The target is a TIGR02266 family protein from a Deltaproteobacteria bacterium, possibly a single domain of it, and the binder is a helical minibinder of 93 residues.

Target sequence: MPGLEQRQHPRFQTRIFGVFAADIDVNETEMLMTNLSLGGAFVRTDEPAPPGSTVTLRFYLPTEDTPVSVIGEVVWWRPSAEQGEPGMGVKFVQGRQEDFEKLKHYITLLVEQELFHDKT

Starting binder sequence: RRARSYAEDAERAEKQFRRVLRADKRGEDTDPLIEELRELLAEAAERFTEDEADRLALRLFRLMRRFKVPDPRRILDALHMLVEAAEERAARQ

Predicted starting complex, target first:
């Protein structure tokens, strides 16, 4: 995860419901995405995948009726509740153009909300 | 009024969720039961930490995925309300 991209992709504290599947795992696991940016998110789950894993994420943006799907790479994890909220840090690495447009649209709305709030 | 634990609030919410499912299966009107679920979650959010709200929301989201629910958008909105209300309350402290 390049640090320059994080500085150009602000992160927002949201709570976005979805599922993920690691590598060739046939089971989808429920997750809550937080600290969301255009380039990645924290994925809260009791069953995080280890760093280096490839995951397929499907999540429900408040602005969309159907899930958005992206492929990500796990860059760090917190595997048990004893170490804090269990979950994993995921960088987004691939996806369909239409899914990234939906994500970009949502992030743009969050940015506009921050700018409006600061001006008023 | 006696304090209620996370486990008690979570069980109440899950029971109400299952009441929605049973009513749907019987062809009964689920709208008032979904509204009762929303009210239960709003009440619980006043007592929950952010972590507790996230845990209950994920638990109910899992049930939502395991069973075909009526009006899934409304139920998902209620889960969003739960986690956002707990977050807002924590930020005021």

The site on the target is a face of strands bearing Phe17, Gly18, Val19, Met31, Leu32 and Tyr60. Charged residues lie in and around it, including Arg15 and Arg44 at one end and Glu28, Glu30 and Asp65 toward the other. The binder meets it with helices 3 and 4. Nothing here has been assayed: all structures and effects on binding are model predictions. Every edit is in the binder, and each mutant is built from the best design so far and compared with it.

The first mutant combines R65F and E87K. Arg65, in helix 3, lies against the target's Val19 and forms salt bridges with Glu28 and Glu30, while Glu87, in helix 4, pairs with the target's Arg15. The predicted effect is negative. Phe65 touches Val19 and Glu28, and Lys87 only grazes the target's Gln13. Both edits give up charge pairing, so either could be responsible.

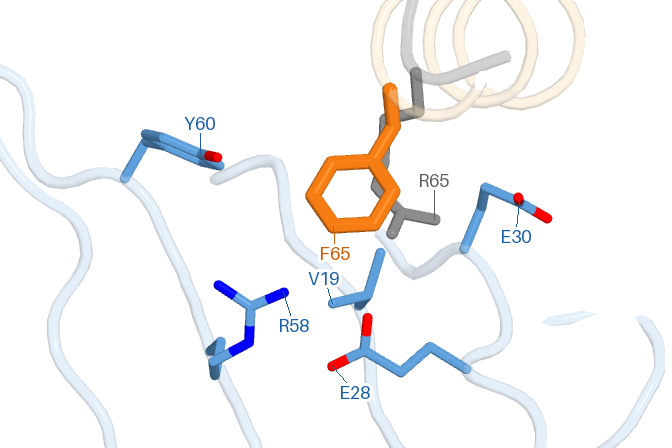
R65F is shown with the old side chain in gray, the new one in orange, and target residues including Val19, Glu28 and Glu30 in blue. Dashes in these pictures mark polar contacts in a single prediction; some don't hold up in repeat predictions, and the text doesn't count them.

D54W replaces a helix 3 aspartate that rests against the target's Leu32 and forms salt bridges with both Arg15 and Arg44. This edit is predicted to impair binding severely, and the binder can no longer be placed with confidence. A bulky, neutral indole probably cannot stand in for a small anion between arginines.

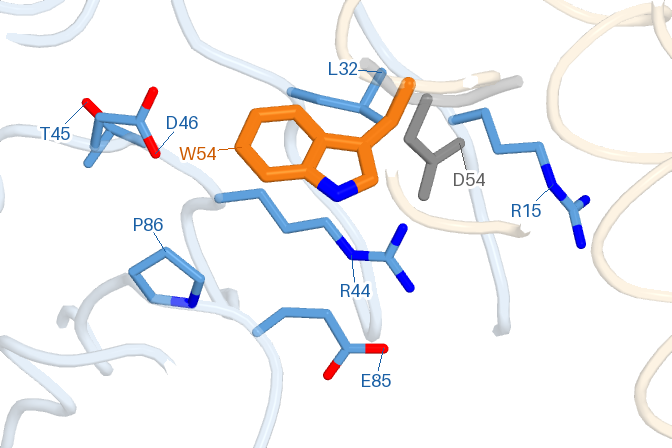
D54W is shown with the target's Arg15, Leu32 and Arg44.

A57V and R73Q alter an alanine beside the target's Phe17 and an arginine paired with its Asp65. The predicted effect is neutral, and neither edit is kept. Val57 still meets Phe17, while Gln73 only brushes the target's Tyr60, Glu64 and Asp65. Unless the edits offset each other, this salt bridge seems to contribute little.

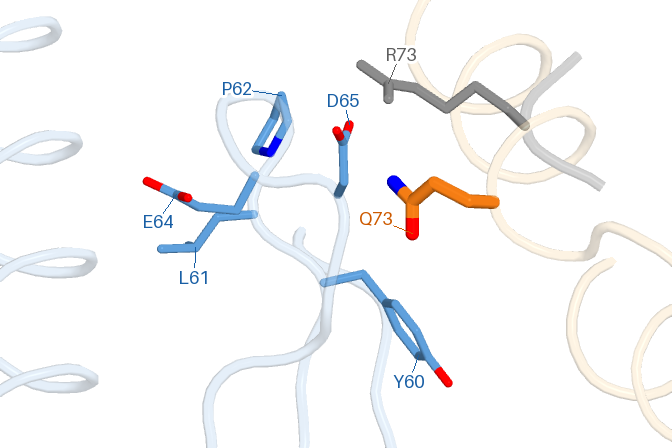
R73Q is shown with the target's Tyr60, Glu64 and Asp65.

The next mutant carries D54E and L58Y. Asp54 bridges the target's arginines, and Leu58, one turn along, covers its Glu30, Met31, Leu32 and Arg44. The predicted effect is strongly negative, with no reliable bound arrangement. Charge is conserved but both side chains grow, which suggests crowding, though the blame cannot be assigned to one edit.

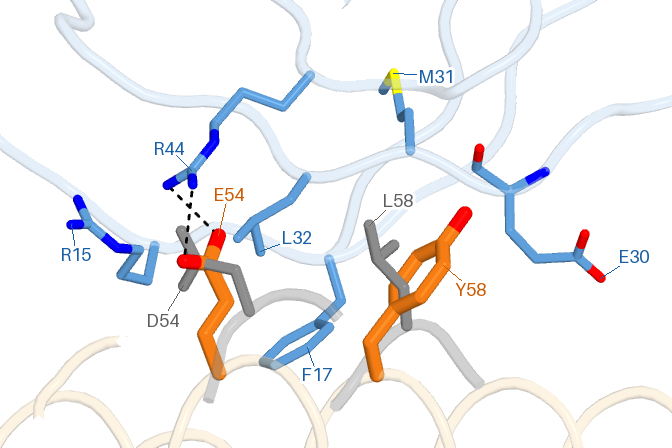
L58Y and D54E are shown with the target's Arg15, Glu30, Met31, Leu32 and Arg44.

R65H changes only the arginine that pairs with the target's Glu28 and Glu30. It is predicted to impair binding. His65 still touches Val19 and hydrogen-bonds to both glutamates, but the salt bridges are gone. A shorter, mostly neutral side chain appears to serve this acidic patch less well.

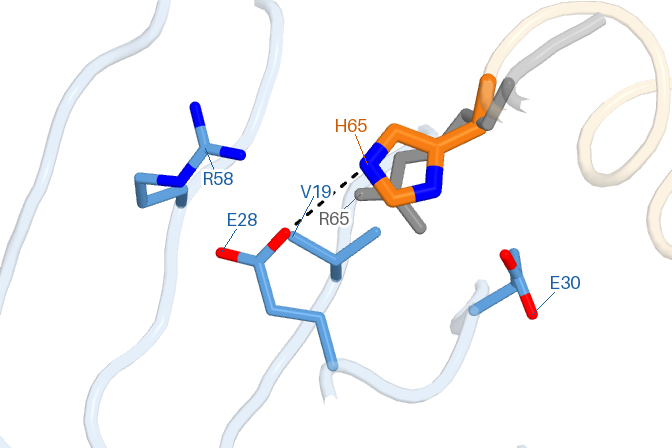
R65H is shown with the target's Val19, Glu28 and Glu30.

L58I swaps the leucine lying over the target's Glu30, Met31, Leu32 and Arg44 for its isomer. The predicted effect is positive, and this mutant becomes the best design so far. Ile58 sits against Leu32 and Arg44 and makes no new contact, so the contacts do not explain the gain. Its branched shape may simply fit the strand surface better.

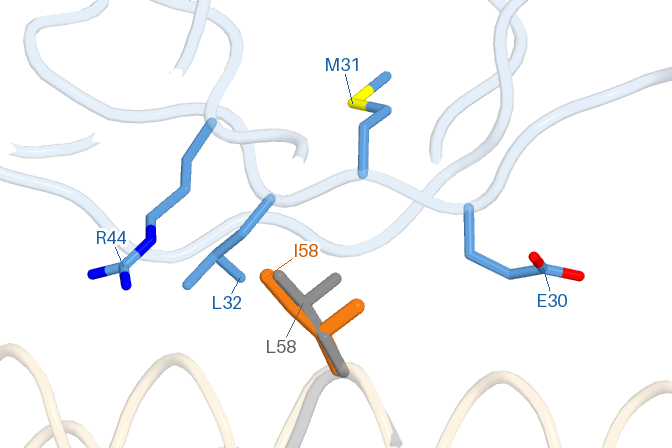
L58I is shown with the target's Glu30, Met31, Leu32 and Arg44.

D51F and V83K replace an aspartate paired with the target's Arg44 and a valine touching its Arg15. Together they are predicted to impair binding. Phe51 leans on the target's Glu85 and Pro86, and Lys83 puts a positive charge next to Arg15. The lost salt bridge and the new repulsion are both plausible causes.

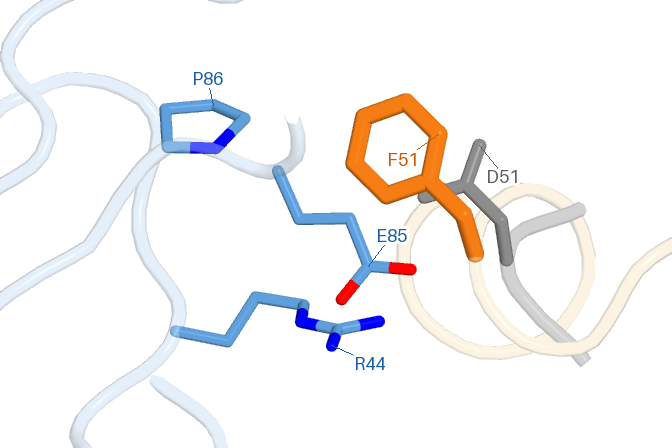
D51F is shown with the target's Arg44, Glu85 and Pro86.

Another mutant pairs I58L with R62F. Ile58 contacts the target's Leu32 and Arg44, and Arg62 forms a salt bridge with its Glu30. A large negative effect is predicted. Leu58 covers Glu30, Met31 and Leu32, while Phe62 touches Glu30 without balancing its charge. Leucine alone carries a more moderate penalty, so losing the arginine probably adds to the cost.

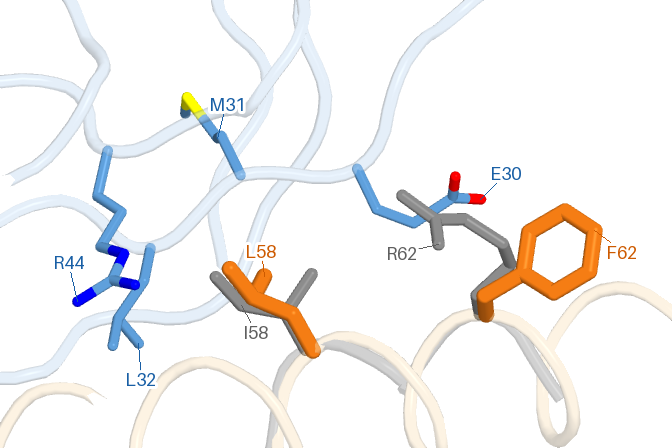
I58L and R62F are shown with the target's Glu30, Met31, Leu32 and Arg44.

R55D reverses the charge of a helix 3 arginine that sits near the target's likewise positive Arg44. The predicted effect is negative. Asp55 finds no lasting partner on the target, so the reversal creates no salt bridge. The contacts give no clear reason for the loss, although another acid beside the binder's Asp51 and Asp54 may be unfavorable.

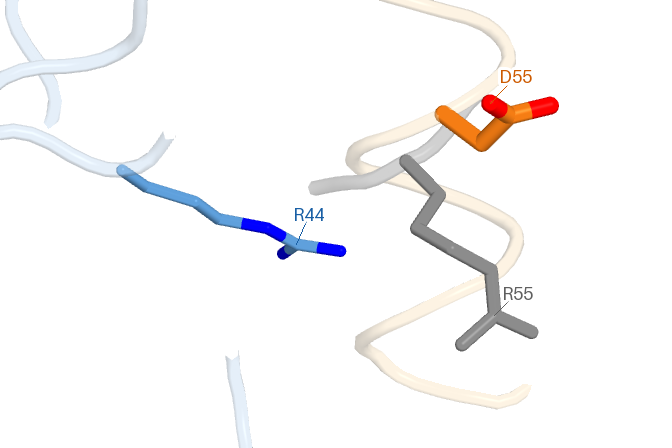
R55D is shown with the target's Arg44.

P72Y and E87R both fall in helix 4. Pro72 touches the target's Tyr60, and Glu87 by now only skims its Gln13 and Arg15. Predicted binding is essentially unchanged, and the edits are not retained. Tyr72 keeps the Tyr60 contact and Arg87 rests on Gln13, but the binder's His80 loses touch with the target's Phe17. Small gains and losses may cancel.

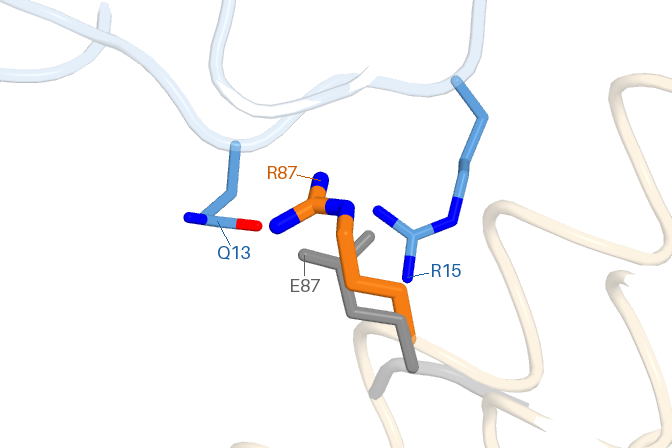
E87R is shown with the target's Gln13 and Arg15.

E50Q and L79A change a glutamate in faint contact with the target's Arg15 and a leucine set against its Phe17. The pair is predicted to impair binding. Gln50 remains peripheral, Ala79 scarcely reaches Phe17, and the binder's Leu76 loses contact with the target's Tyr60. Thinner hydrophobic cover on Phe17 is the likelier cause, though it is not isolated.

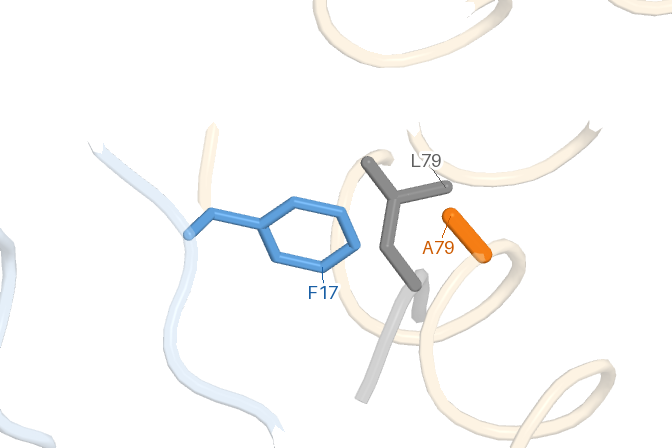
L79A is shown with the target's Phe17.

F61L replaces the helix 3 phenylalanine that spans the target's Phe17, Gly18, Glu30 and Tyr60. The predicted effect is sharply negative, and the model no longer settles on a position for the binder. Because glycine has no side chain, Gly18 probably leaves a hollow that a flat ring fills better than leucine can.

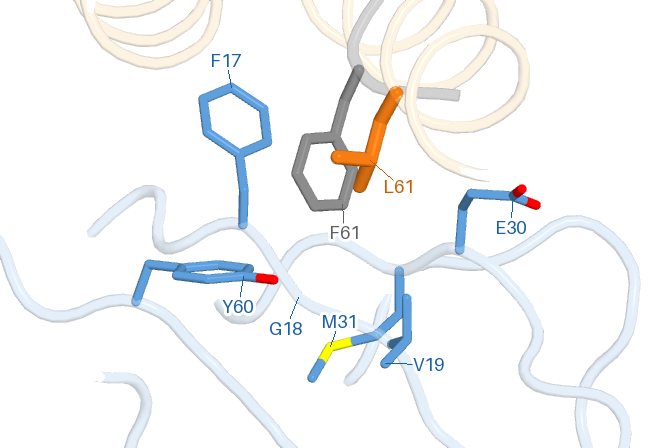
F61L is shown with the target's Phe17, Gly18, Glu30 and Tyr60.

D51A and R65P remove the side chains that pair with the target's Arg44 and with its Glu28 and Glu30. They are predicted to impair binding greatly. Ala51 only grazes the target's Glu85, and Pro65 makes no persistent contact. Salt bridges vanish at both ends of the site, and proline may also distort helix 3. New contacts from the binder's Phe67 to the target's Tyr60 and Pro67 do not compensate.

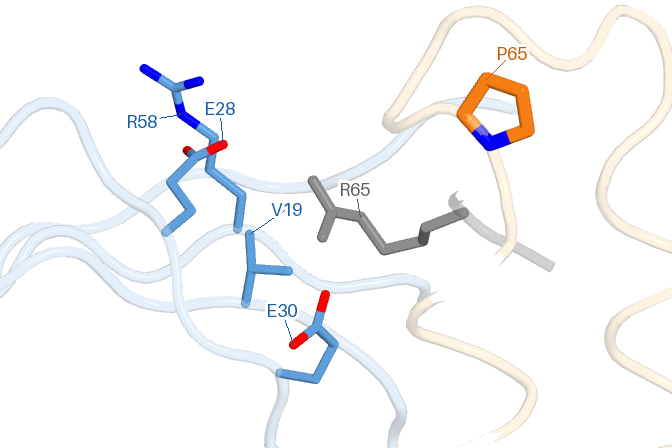
R65P is shown with the target's Val19, Glu28 and Glu30.

E50L and E87H replace two glutamates that lie loosely near the target's Arg15. This mutant is predicted to improve binding, and both edits are carried forward. Leu50 has no consistent target contact, whereas His87 lies against Arg15 and hydrogen-bonds to it. The binder's Arg55 also gains a salt bridge with the target's Asp46. His87 offers the more direct explanation, but an indirect contribution from Leu50 remains possible.

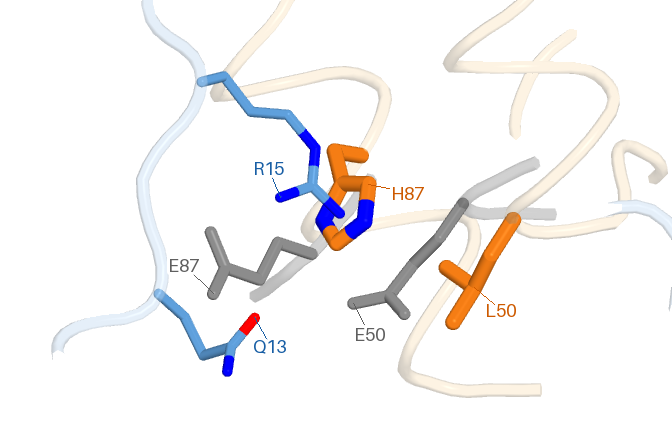
E87H and E50L are shown with the target's Gln13 and Arg15.

I58L is next combined with H80Y. Ile58 now covers the target's Glu30, Met31, Leu32 and Arg44, and His80 hydrogen-bonds to the backbone of its Arg15. The predicted effect is negative. Tyr80 contacts the target's Ile16, Phe17 and Pro62 and hydrogen-bonds to the backbone of Phe17 and Tyr60. However, Leu58 no longer reaches Arg44, and the binder's His87 loses its hydrogen bond to Arg15. Since leucine is already disfavored at position 58, it may mask any benefit from the tyrosine.

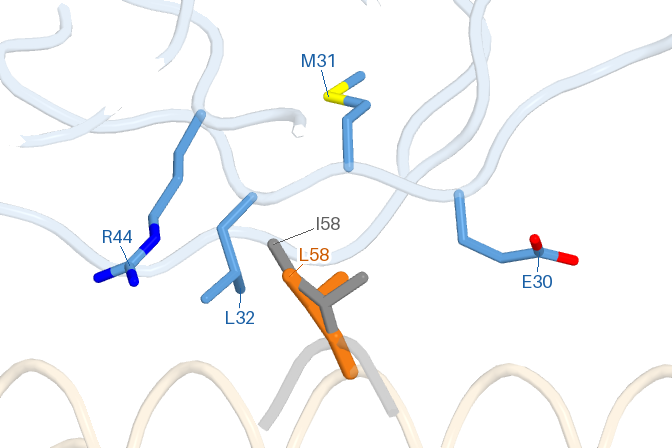
I58L is shown with the target's Glu30, Met31, Leu32 and Arg44.

F61V puts a small, branched residue in place of the ring over the target's Phe17, Gly18, Glu30 and Tyr60. A severe loss of binding is predicted, and the bound position becomes uncertain. As with leucine, hydrophobicity alone seems insufficient without the ring's size and flatness.

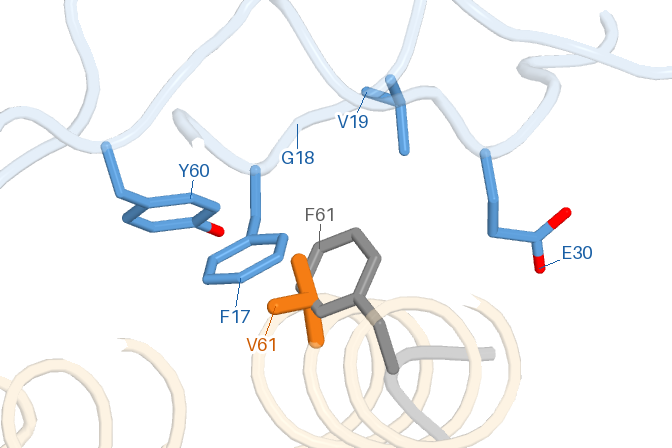
F61V is shown with the target's Phe17, Gly18, Glu30 and Tyr60.

R73K and H80Y alter the arginine touching the target's Asp65 and the histidine bonded to the backbone of its Arg15. The predicted effect is positive, making this the best design so far. Lys73 keeps the Asp65 contact and adds a hydrogen bond to the backbone of the target's Glu64. Tyr80 again fits against Ile16, Phe17 and Pro62 and bonds to the backbone of Phe17 and Tyr60, this time with the binder's Ile58 in place. Its mix of ring contacts and hydrogen bonding is a likely source of the gain, although neither edit is tested alone.

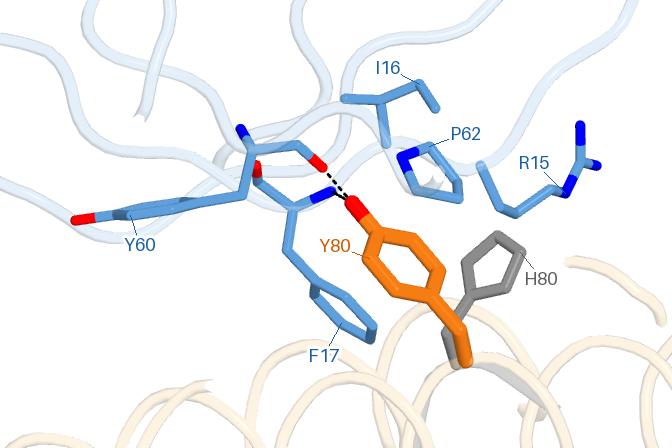
H80Y is shown with the target's Arg15, Ile16, Phe17, Tyr60 and Pro62.

F61Y and Y80I change the two binder rings that both contact the target's Phe17 and Tyr60. The mutant is predicted to impair binding substantially. Tyr61 keeps Phe17, Gly18 and Glu30 but loses Tyr60, while Ile80 touches only Phe17 and cannot make the tyrosine's hydrogen bonds. Those losses could explain the result, and the added hydroxyl at position 61 may also fit poorly.

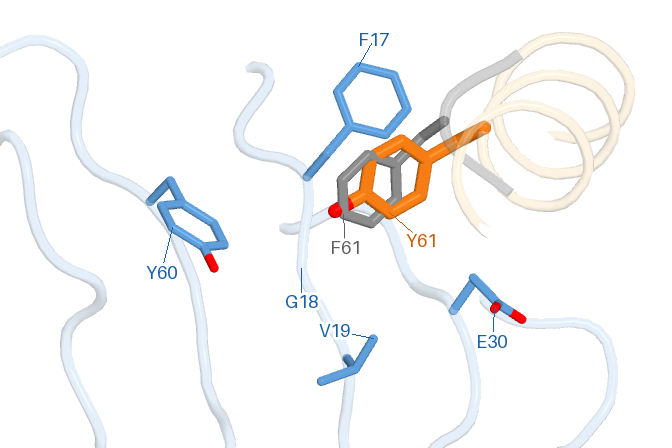
F61Y is shown with the target's Phe17, Gly18, Glu30 and Tyr60.

The best design overall carries E50L, L58I, R73K, H80Y and E87H. It is predicted to bind far better than the starting design, and its interface is modelled with confidence.

Final binder sequence: RRARSYAEDAERAEKQFRRVLRADKRGEDTDPLIEELRELLAEAAERFTLDEADRLAIRLFRLMRRFKVPDPKRILDALYMLVEAAHERAARQ

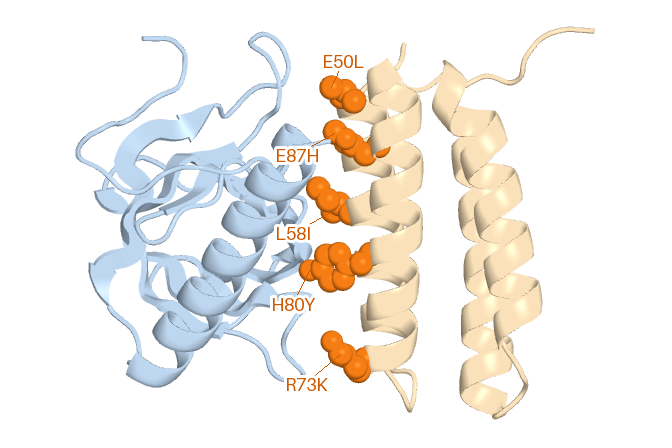
The final complex is shown with the target in pale blue, the binder in pale orange, and the side chains that differ from the start as orange spheres.

The predictions favor a binder with a close-fitting hydrophobic center. Phenylalanine at binder position 61 covers the target's Phe17, Gly18 and Tyr60, and isoleucine suits position 58, beside the target's Leu32, better than leucine. The binder's Ala57, Leu76, Leu79 and Val83 complete the cover on Phe17. With less certainty, because they arrive in paired edits, the predictions also favor tyrosine at position 80, which reaches the target's backbone, along with lysine at 73 and histidine at 87.

Around that center, the favored charges complement the target. Aspartates at binder positions 51 and 54 face its Arg15 and Arg44, and arginines at 62 and 65 face its Glu28 and Glu30. The predictions weigh against smaller aliphatic residues at 61, aspartate at 55, and trading these salt bridges for neutral side chains, especially a bulky one at 54. Paired edits also counsel against enlarging 54 and 58 together, trimming Leu79, placing lysine at 83 beside the target's Arg15, or putting proline at 65.